# Substitutions in a minibinder against a bacterial DUF4738 domain-containing protein

The target was a bacterial DUF4738 domain-containing protein.

Target sequence: MKISTCLCLLGFLACLSCKSDAKSGEAERTDLHVVAKPDMQDKSSERMPISDVTTRFRFRGKPCEAQVFRTPDETLPRVKDEEGNEYVDNRITLRITSEGKTLVDRSFTKDNFASVVEPRFLQHSIFEGLVYDTVTSQGVVFAASVSYPQSDLYVPIRLTLTSGGHIAMETEDLLDTYTDGGE

Starting binder sequence: MLRRIRLPDGRTYFIDDDNRVYDEDGNELEIVPRSVNARPLYIVEDDDGNEYTVFSFRRDGERYYALRRRPRQ

Computed backbone of the complex, before any changes:
């Protein structure tokens, strides 16, 4: 009886646990692309627009909000490119709240990544992005980027806010310099 | 059916049910493959509450943005 019941439940749950692959064979990569018009590129090209974005997620069963505020900061050292153009670097503030309580309130500049970004690259970069990514067993993950201005060159940085309130940083894939045949 | 997305820089885009993207003037924008070097900038919502990660990259000197729809939890 118990064995049969457990077997039926387990068998049935295993069928439900086939769950599925059903859970979605539709990992379709649906990238959408928008072309920025060229004349917009250069009208404040030395500065990025102010960005103030709030993202909602759940962490350990509780609703959370992450507010990411990026602004040009004139107090930071300016960044020069190879042509001598100068760019204003950014400061990004991260606030995470849950049910009205502030869990994280941090201000970042590119120098916060000095331990994981080569100094020469960091010198020529602006702090361009900080974006909520996901939650893992280790904590809340954000994707950050420091980038050569007006360029396709950047360092991807993973920030993990752990349950102890610490921030772990690591870079993704700075090791390979050969042509990557992988798509 | 068009869903509106507003980027933090003030630009507005519309997306139809086939994931075609239009500017405010109704011009359909060319969809190009995302560069492997695209970097995320922020998350935006459309009018239906779908979330997208906005990536930036350059190709042939032109700046592009890519939106990737985030799975809902």
């Amino acid at each position: 009886m118990k064995i049969s019941t457990c077997l039926c439940l387990l068998g049935f749950l295993a069928c439900l646990s086939c769950k599925s692959d059903a859970k979605s064979g539709e990992a379709e990569r649906t990238d959408l692309h928008v072309v920025a018009k060229p004349d917009m590129q250069d009208k404040s090209s030395e500065r990025m627009p102010i960005s103030d974005v709030t993202t909602r997620f759940r962490f350990r069963g509780k609703p959370c909000e992450a507010q990411v505020f990026r602004t040009p900061d004139e107090t930071l050292p300016r960044v020069k490119d190879e042509e001598g153009n100068e760019y204003v670097d950014n400061r990004i503030t991260l606030r995470i709240t849950s049910e009205g309580k502030t869990l994280v309130d941090r201000s970042f500049t590119k120098d916060n990544f000095a331990s994981v970004v080569e100094p020469r690259f960091l010198q020529h970069s602006i702090f361009e992005g900080l974006v909520y990514d996901t939650v893992t067993s280790q904590g809340v993950v954000f994707a950050a980027s420091v980038s050569y201005p007006q360029s396709d060159l950047y360092v991807p940085i993973r920030l993990t806010l752990t349950s102890g309130g610490h921030i772990a940083m690591e870079t993704e894939d700075l090791l390979d310099t050969y042509t990557d045949g992988g798509e | 059916m068009l869903r509106r997305i507003r980027l933090p820089d003030g630009r507005t885009y519309f997306i139809d049910d086939d994931n075609r993207v239009y500017d405010e003037d109704g011009n359909e924008l060319e969809i190009v493959p995302r560069s492997v070097n695209a970097r995320p900038l922020y998350i935006v919502e459309d009018d239906d509450g779908n979330e997208y990660t906005v990536f930036s990259f350059r190709r042939d000197g032109e700046r592009y943005y890519a939106l990737r729809r985030r799975p809902r939890q």

However plausible, the structures and binding effects described here were computed, not measured.

## Glutamine in place of Arg69

The first mutant carried glutamine in place of Arg69, a residue of the binder's sixth strand that only grazed target Thr30. The substitution was predicted to be beneficial, and the mutant became the incumbent, the design on which further changes were made and judged. Glutamine touched Thr30 just as lightly, so the contacts did not explain the gain.

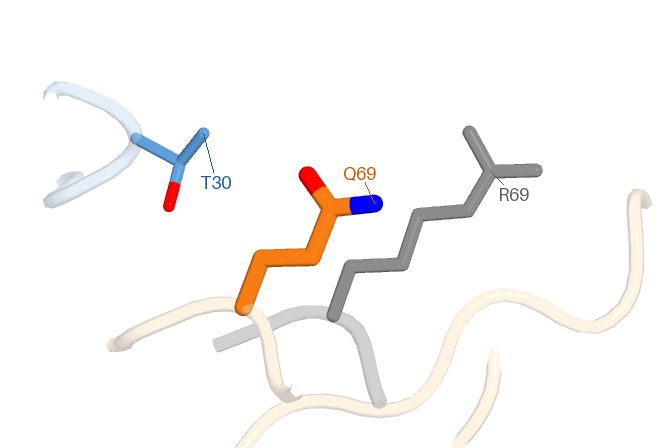
Glutamine (orange) in place of binder Arg69 (gray), with target Thr30 (blue). Only one of the repeated predictions is pictured each time, with dashes for its possible hydrogen bonds; only those that persist from model to model count as bonds in the text.

## Serine in place of Ile31

Binder Ile31, a loop residue resting against target His33, was changed to serine. This was predicted to be deleterious, and isoleucine stayed. The mutant could not be placed reliably on the target, but a small hydroxyl-bearing side chain probably offered the histidine ring too little nonpolar surface.

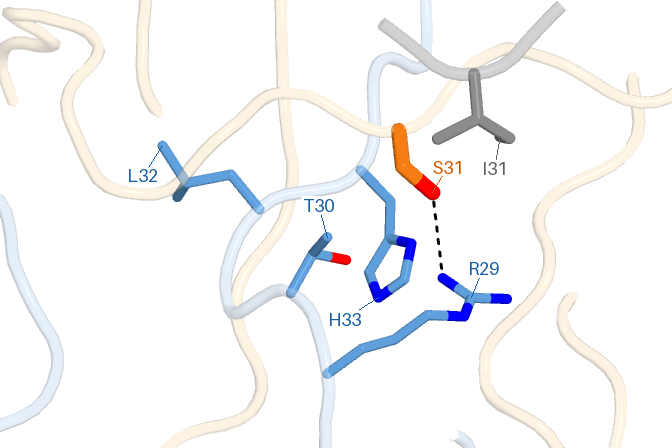
Serine in place of binder Ile31, with target Arg29, Thr30, Leu32 and His33.

## Alanine in place of Leu67

Alanine replaced Leu67 in the binder's sixth strand, where the main chain was hydrogen-bonded to that of target Leu32. The predicted effect was strongly deleterious, and the incumbent stood. No dependable binding geometry emerged. Since alanine can make the same backbone bond, the leucine side chain may have helped hold the strand in position.

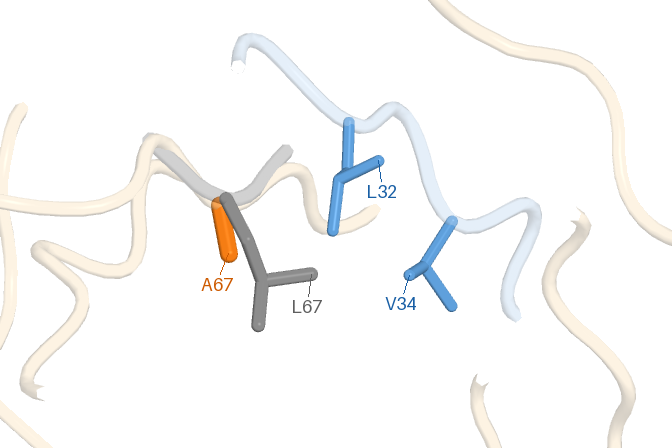
Alanine in place of binder Leu67, laid onto the incumbent's pose, with target Leu32 and Val34.

## Tyrosine in place of Asn37

In a binder loop, Asn37 lay against target Asp152. Tyrosine in its place was predicted to be deleterious and was not kept. The ring still met Asp152, but the binder shifted, its Arg34 reaching target Asp31 while its Arg39 lost a salt bridge to Asp152. Accommodating the larger residue may have cost that ion pair.

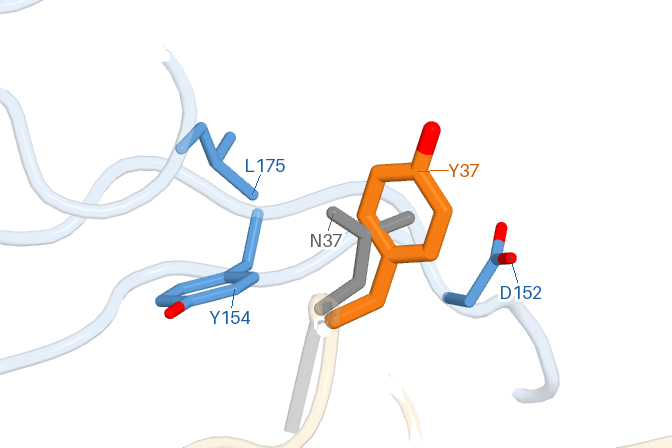
Tyrosine in place of binder Asn37, with the old binder laid onto the new pose near target Asp152, Tyr154 and Leu175.

## Tryptophan in place of Ile43

Ile43, on the binder's fourth strand, nestled against target Val131 and Tyr132. Exchanging it for tryptophan was predicted to be strongly deleterious, so isoleucine remained. The modelled complex was too uncertain to show new contacts. Both residues are hydrophobic, which suggested a problem of shape, with the broad indole unable to fit where a compact branched chain had sat.

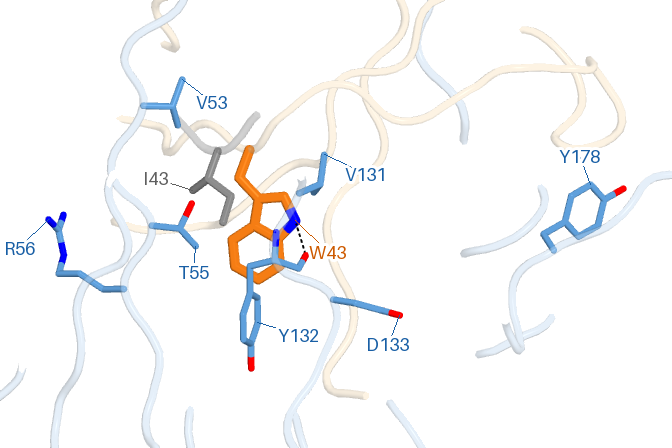
Tryptophan in place of binder Ile43, with target residues including Thr55, Val131, Tyr132 and Tyr178.

## Tyrosine in place of Glu51

The next mutant had tyrosine in place of Glu51, which brushed target Thr55 and Arg56 from the binder's fifth strand. It was predicted to be neutral and was set aside. Tyrosine leaned on Thr55 and hydrogen-bonded to the Arg56 backbone. In the shifted complex, binder Arg70 also bonded to the backbone of target Tyr132, and binder Gln73 met target Phe57. These added contacts brought no evident advantage.

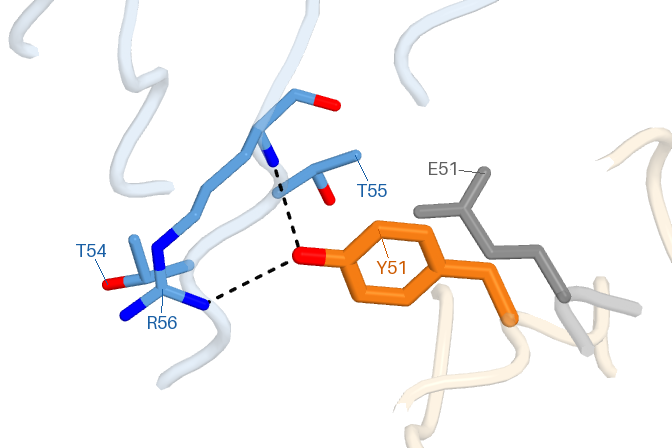
Tyrosine in place of binder Glu51, with target Thr54, Thr55 and Arg56.

## Isoleucine in place of Asn19

Isoleucine was substituted for Asn19, a residue of the binder's third strand in marginal contact with target Leu32. Predicted to be deleterious, the change was dropped. Isoleucine found no lasting partner, although the binder moved so that its Arg11, Tyr13 and Leu29 engaged target Asp39, Ala36 and Val35, respectively. A nonpolar group left uncovered by the target may have outweighed those gains.

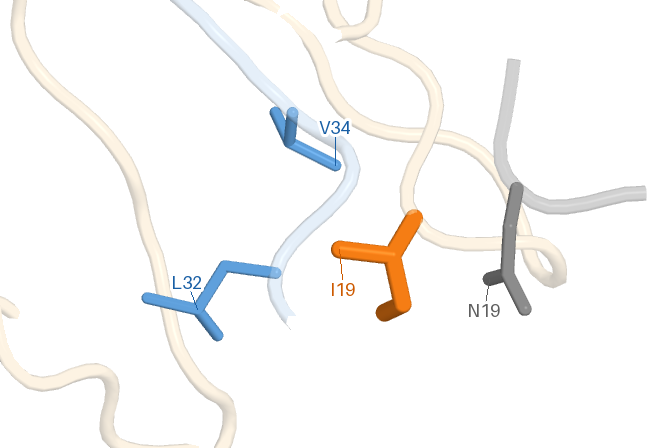
Isoleucine in place of binder Asn19, with target Leu32 and Val34.

## Methionine in place of Val36

Binder Val36, a loop residue with no persistent target contact, was replaced by methionine. The prediction was neutral, leaving the incumbent unchanged. Methionine was equally unengaged. As the pose altered, binder Arg63 gained a salt bridge to target Asp42 and binder Arg58 lost its hydrogen bond to the backbone of target Gln150, changes that perhaps cancelled.

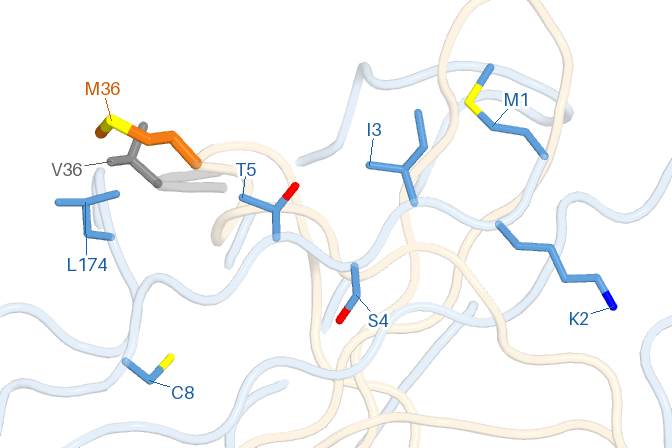
Methionine in place of binder Val36, with target residues including Met1 to Thr5, Cys8 and Leu174.

## Tyrosine in place of Arg68

From the binder's sixth strand, Arg68 formed a salt bridge with target Asp31 and lay against target Asp180. Tyrosine here was predicted to be deleterious, and arginine was retained. The mutant's placement was uncertain, but an uncharged ring was presumably a poorer partner for these carboxylates than a positive guanidinium group.

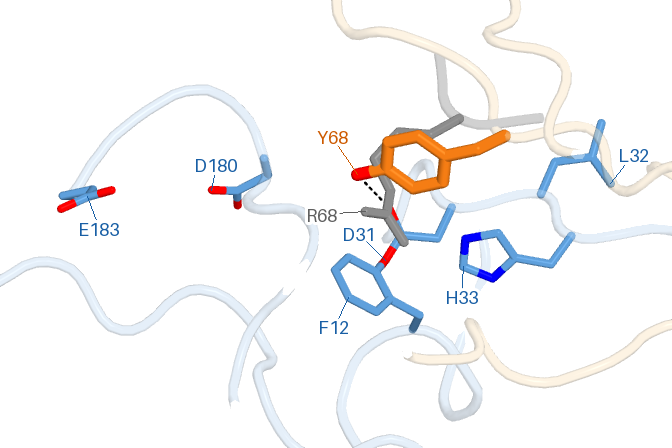
Tyrosine in place of binder Arg68, with target residues including Asp31, Asp180 and Glu183.

## Phenylalanine in place of Arg58

Phenylalanine replaced Arg58 on the binder's fifth strand. The arginine had packed against target Gln150 and Ser151 and hydrogen-bonded to the side chain and backbone of Gln150, while its own backbone bonded to target Asp152. This substitution was predicted to be strongly beneficial and joined Gln69 in the incumbent.

Phenylalanine gave up the hydrogen bonds to Gln150, kept the backbone bond to Asp152, and lay across all three target residues. The binder also shifted, bringing its Tyr42 against target Ser51. Polar though this target loop was, a flat ring may have covered it better than a flexible side chain whose charge is costly to withdraw from water.

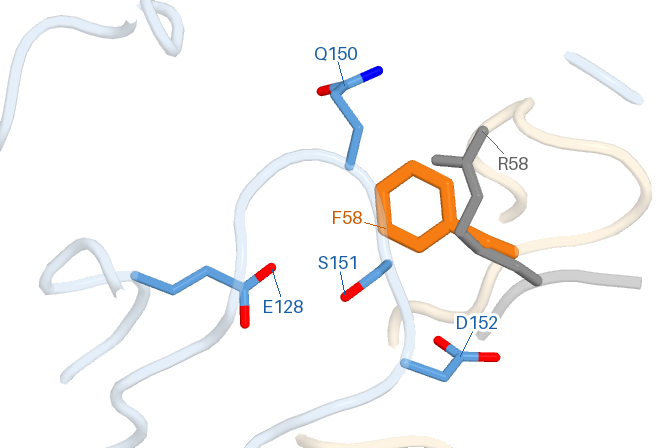
Phenylalanine in place of binder Arg58, with target Glu128, Gln150, Ser151 and Asp152.

## Leucine in place of Arg34

Leucine was tried in place of Arg34, a binder loop residue that skimmed target Asp31. The mutant was predicted to be neutral and was not adopted. Leucine made no stable contact, and in the altered pose binder Tyr64 met target Pro38 while binder Tyr42 left target Ser51. The arginine's glancing contact had apparently contributed little.

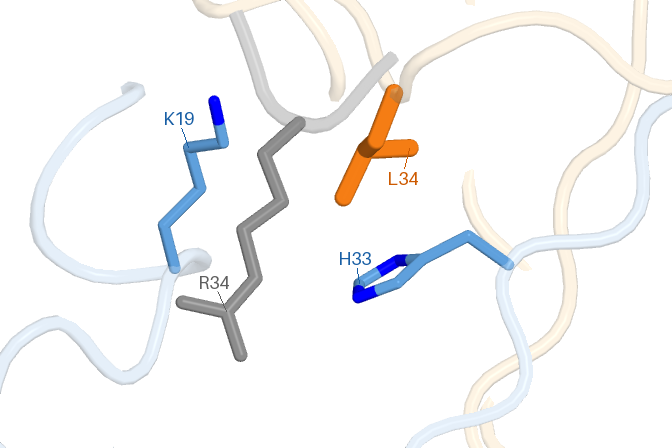
Leucine in place of binder Arg34, with the old binder laid onto the new pose near target Lys19 and His33.

## Serine in place of Leu41

On the binder's fourth strand, Leu41 pressed against target Glu128. Serine at this position was predicted to be strongly deleterious, and the incumbent held. It scarcely reached target Leu130 and Val131. Binder Asn37 and Arg39 gained hydrogen bonds to target Asp152 and Ser147, respectively, and binder Tyr42 met target Val53, but these seemingly could not replace the packing of the leucine.

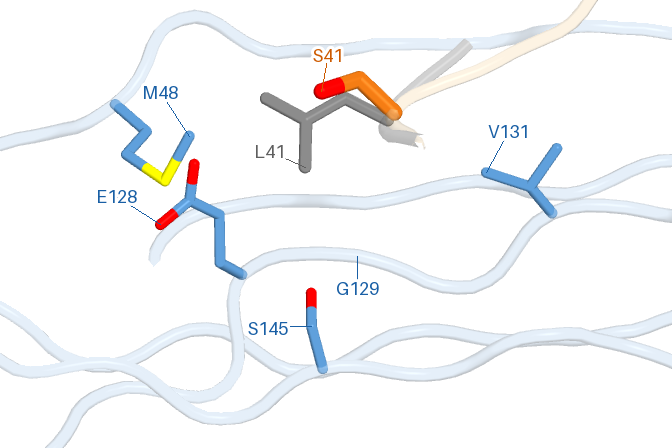
Serine in place of binder Leu41, with target Met48, Glu128, Gly129, Val131 and Ser145.

## Valine in place of Pro40

The neighbouring binder residue, Pro40, sat against target Val131 and was changed to valine. A strongly deleterious effect was predicted, so proline was kept. Valine touched more of the target, adding Ala143, Ala144 and a hydrogen bond from its backbone to Ser145. However, the binder moved and its Arg39 lost the salt bridge to target Asp152. Proline's constrained ring may have set the geometry that aimed this arginine.

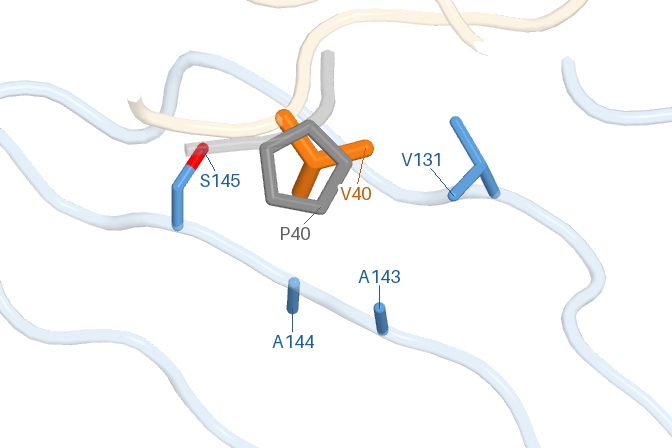
Valine in place of binder Pro40, with the old binder laid onto the new pose near target Val131, Ala143, Ala144 and Ser145.

## Alanine in place of Arg39

Binder Arg39, also on the fourth strand, made salt bridges to target Glu128 and Asp152, hydrogen-bonded to the backbone of target Ser151, and rested on target Tyr154. Truncation to alanine was predicted to be strongly deleterious and was rejected. Of those contacts, only the one with Tyr154 survived. In the shifted pose binder Pro40 left target Val131, although binder Asn37 and Tyr42 gained contacts. The loss of a long cationic side chain linking the acidic residues was the likeliest cause.

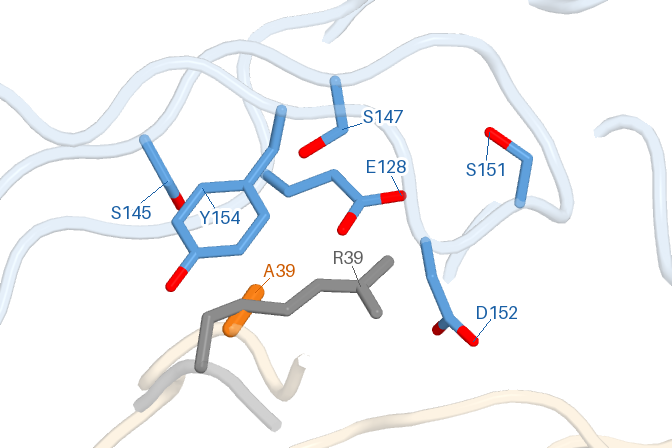
Alanine in place of binder Arg39, with target residues including Glu128, Ser151, Asp152 and Tyr154.

## Threonine in place of Ser56

Threonine replaced Ser56, a residue of the binder's fifth strand without a consistent target contact. The substitution was predicted to be beneficial and was carried forward with Phe58 and Gln69. Threonine itself only brushed target Glu128, but binder Arg39 now packed against that glutamate, and binder Asn37 engaged target Tyr154 and the backbone of target Asp152. Beta-branched residues favor strands, so threonine may have acted indirectly by steadying the sheet.

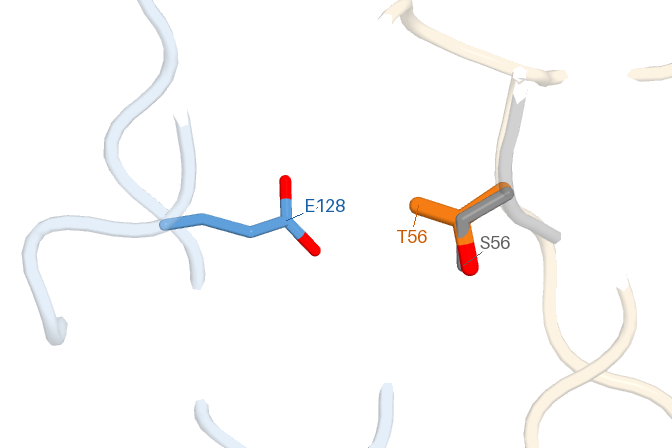
Threonine in place of binder Ser56, with target Glu128.

## Histidine in place of Leu67

In this incumbent, binder Leu67 lightly touched target Leu32, His33 and Val34. Histidine in its place was predicted to be deleterious, and leucine stayed. The new residue paired its backbone with that of target His33 and packed against His33 and Val35. Binder Leu41 reached target Met48, but the backbone of binder Ala38 lost its hydrogen bond to target Tyr154. Together with the alanine mutant, this suggested that the position needed both bulk and nonpolar character.

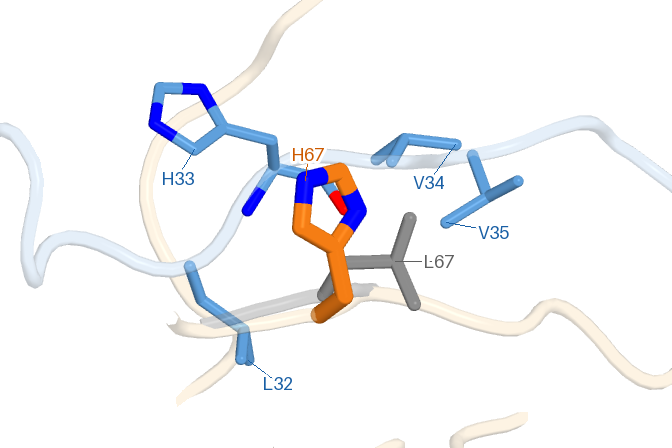
Histidine in place of binder Leu67, with target Leu32, His33, Val34 and Val35.

## Aspartate in place of Arg20

Arg20, on the binder's third strand, had no sustained contact with the target and was exchanged for aspartate. The charge reversal was predicted to be neutral and was not retained. Aspartate likewise stayed clear of the target, probably too distant for its charge to matter.

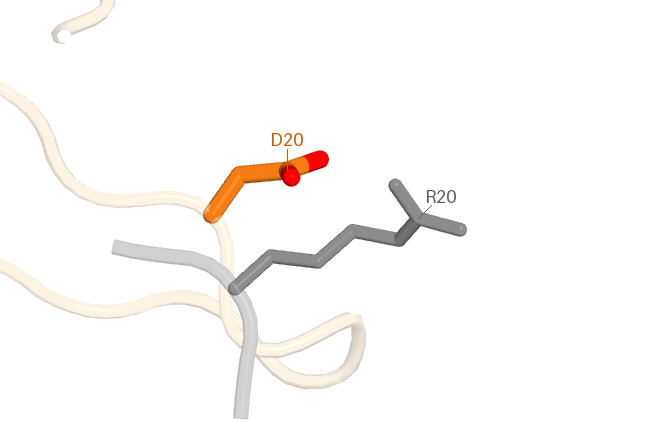
Aspartate in place of binder Arg20, with no target residue near enough to be drawn.

## The resulting design and the target's preferences

The best design overall combined threonine in place of Ser56, phenylalanine in place of Arg58 and glutamine in place of Arg69. Together they were predicted to be strongly beneficial relative to the start, and the interface was modelled with confidence.

Final binder sequence: MLRRIRLPDGRTYFIDDDNRVYDEDGNELEIVPRSVNARPLYIVEDDDGNEYTVFTFFRDGERYYALRQRPRQ

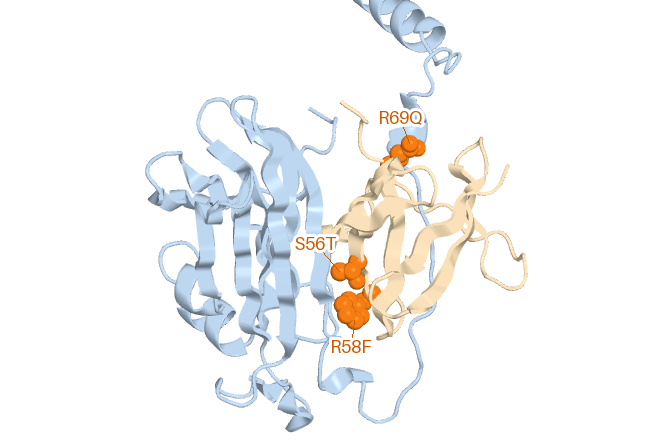
The final complex, with the target pale blue, the binder pale orange, and the substituted side chains Thr56, Phe58 and Gln69 as orange spheres.

The predictions favored an interface centred on the binder's fourth strand: a long cation at position 39 for target Glu128 and Asp152, proline at 40, and medium-sized aliphatic side chains at 41 and 43 against target Glu128, Val131 and Tyr132. They also preferred an aromatic ring at binder position 58 over the target loop from Gln150 to Asp152. Along the target segment from Asp31 to Val34, they favored keeping the binder's nonpolar Ile31 and Leu67 and its positive Arg68. Binder Thr56 and Gln69 were preferred despite little direct contact.

The changes to avoid, by the same predictions, were shrinking binder residues 31, 39, 41 or 67, placing large rings at 37 or 43, removing the charge at 68, and introducing isoleucine at 19, valine at 40 or histidine at 67. Extra contacts alone were a poor guide, particularly when they came at the expense of the bonds made by binder Ala38 and Arg39.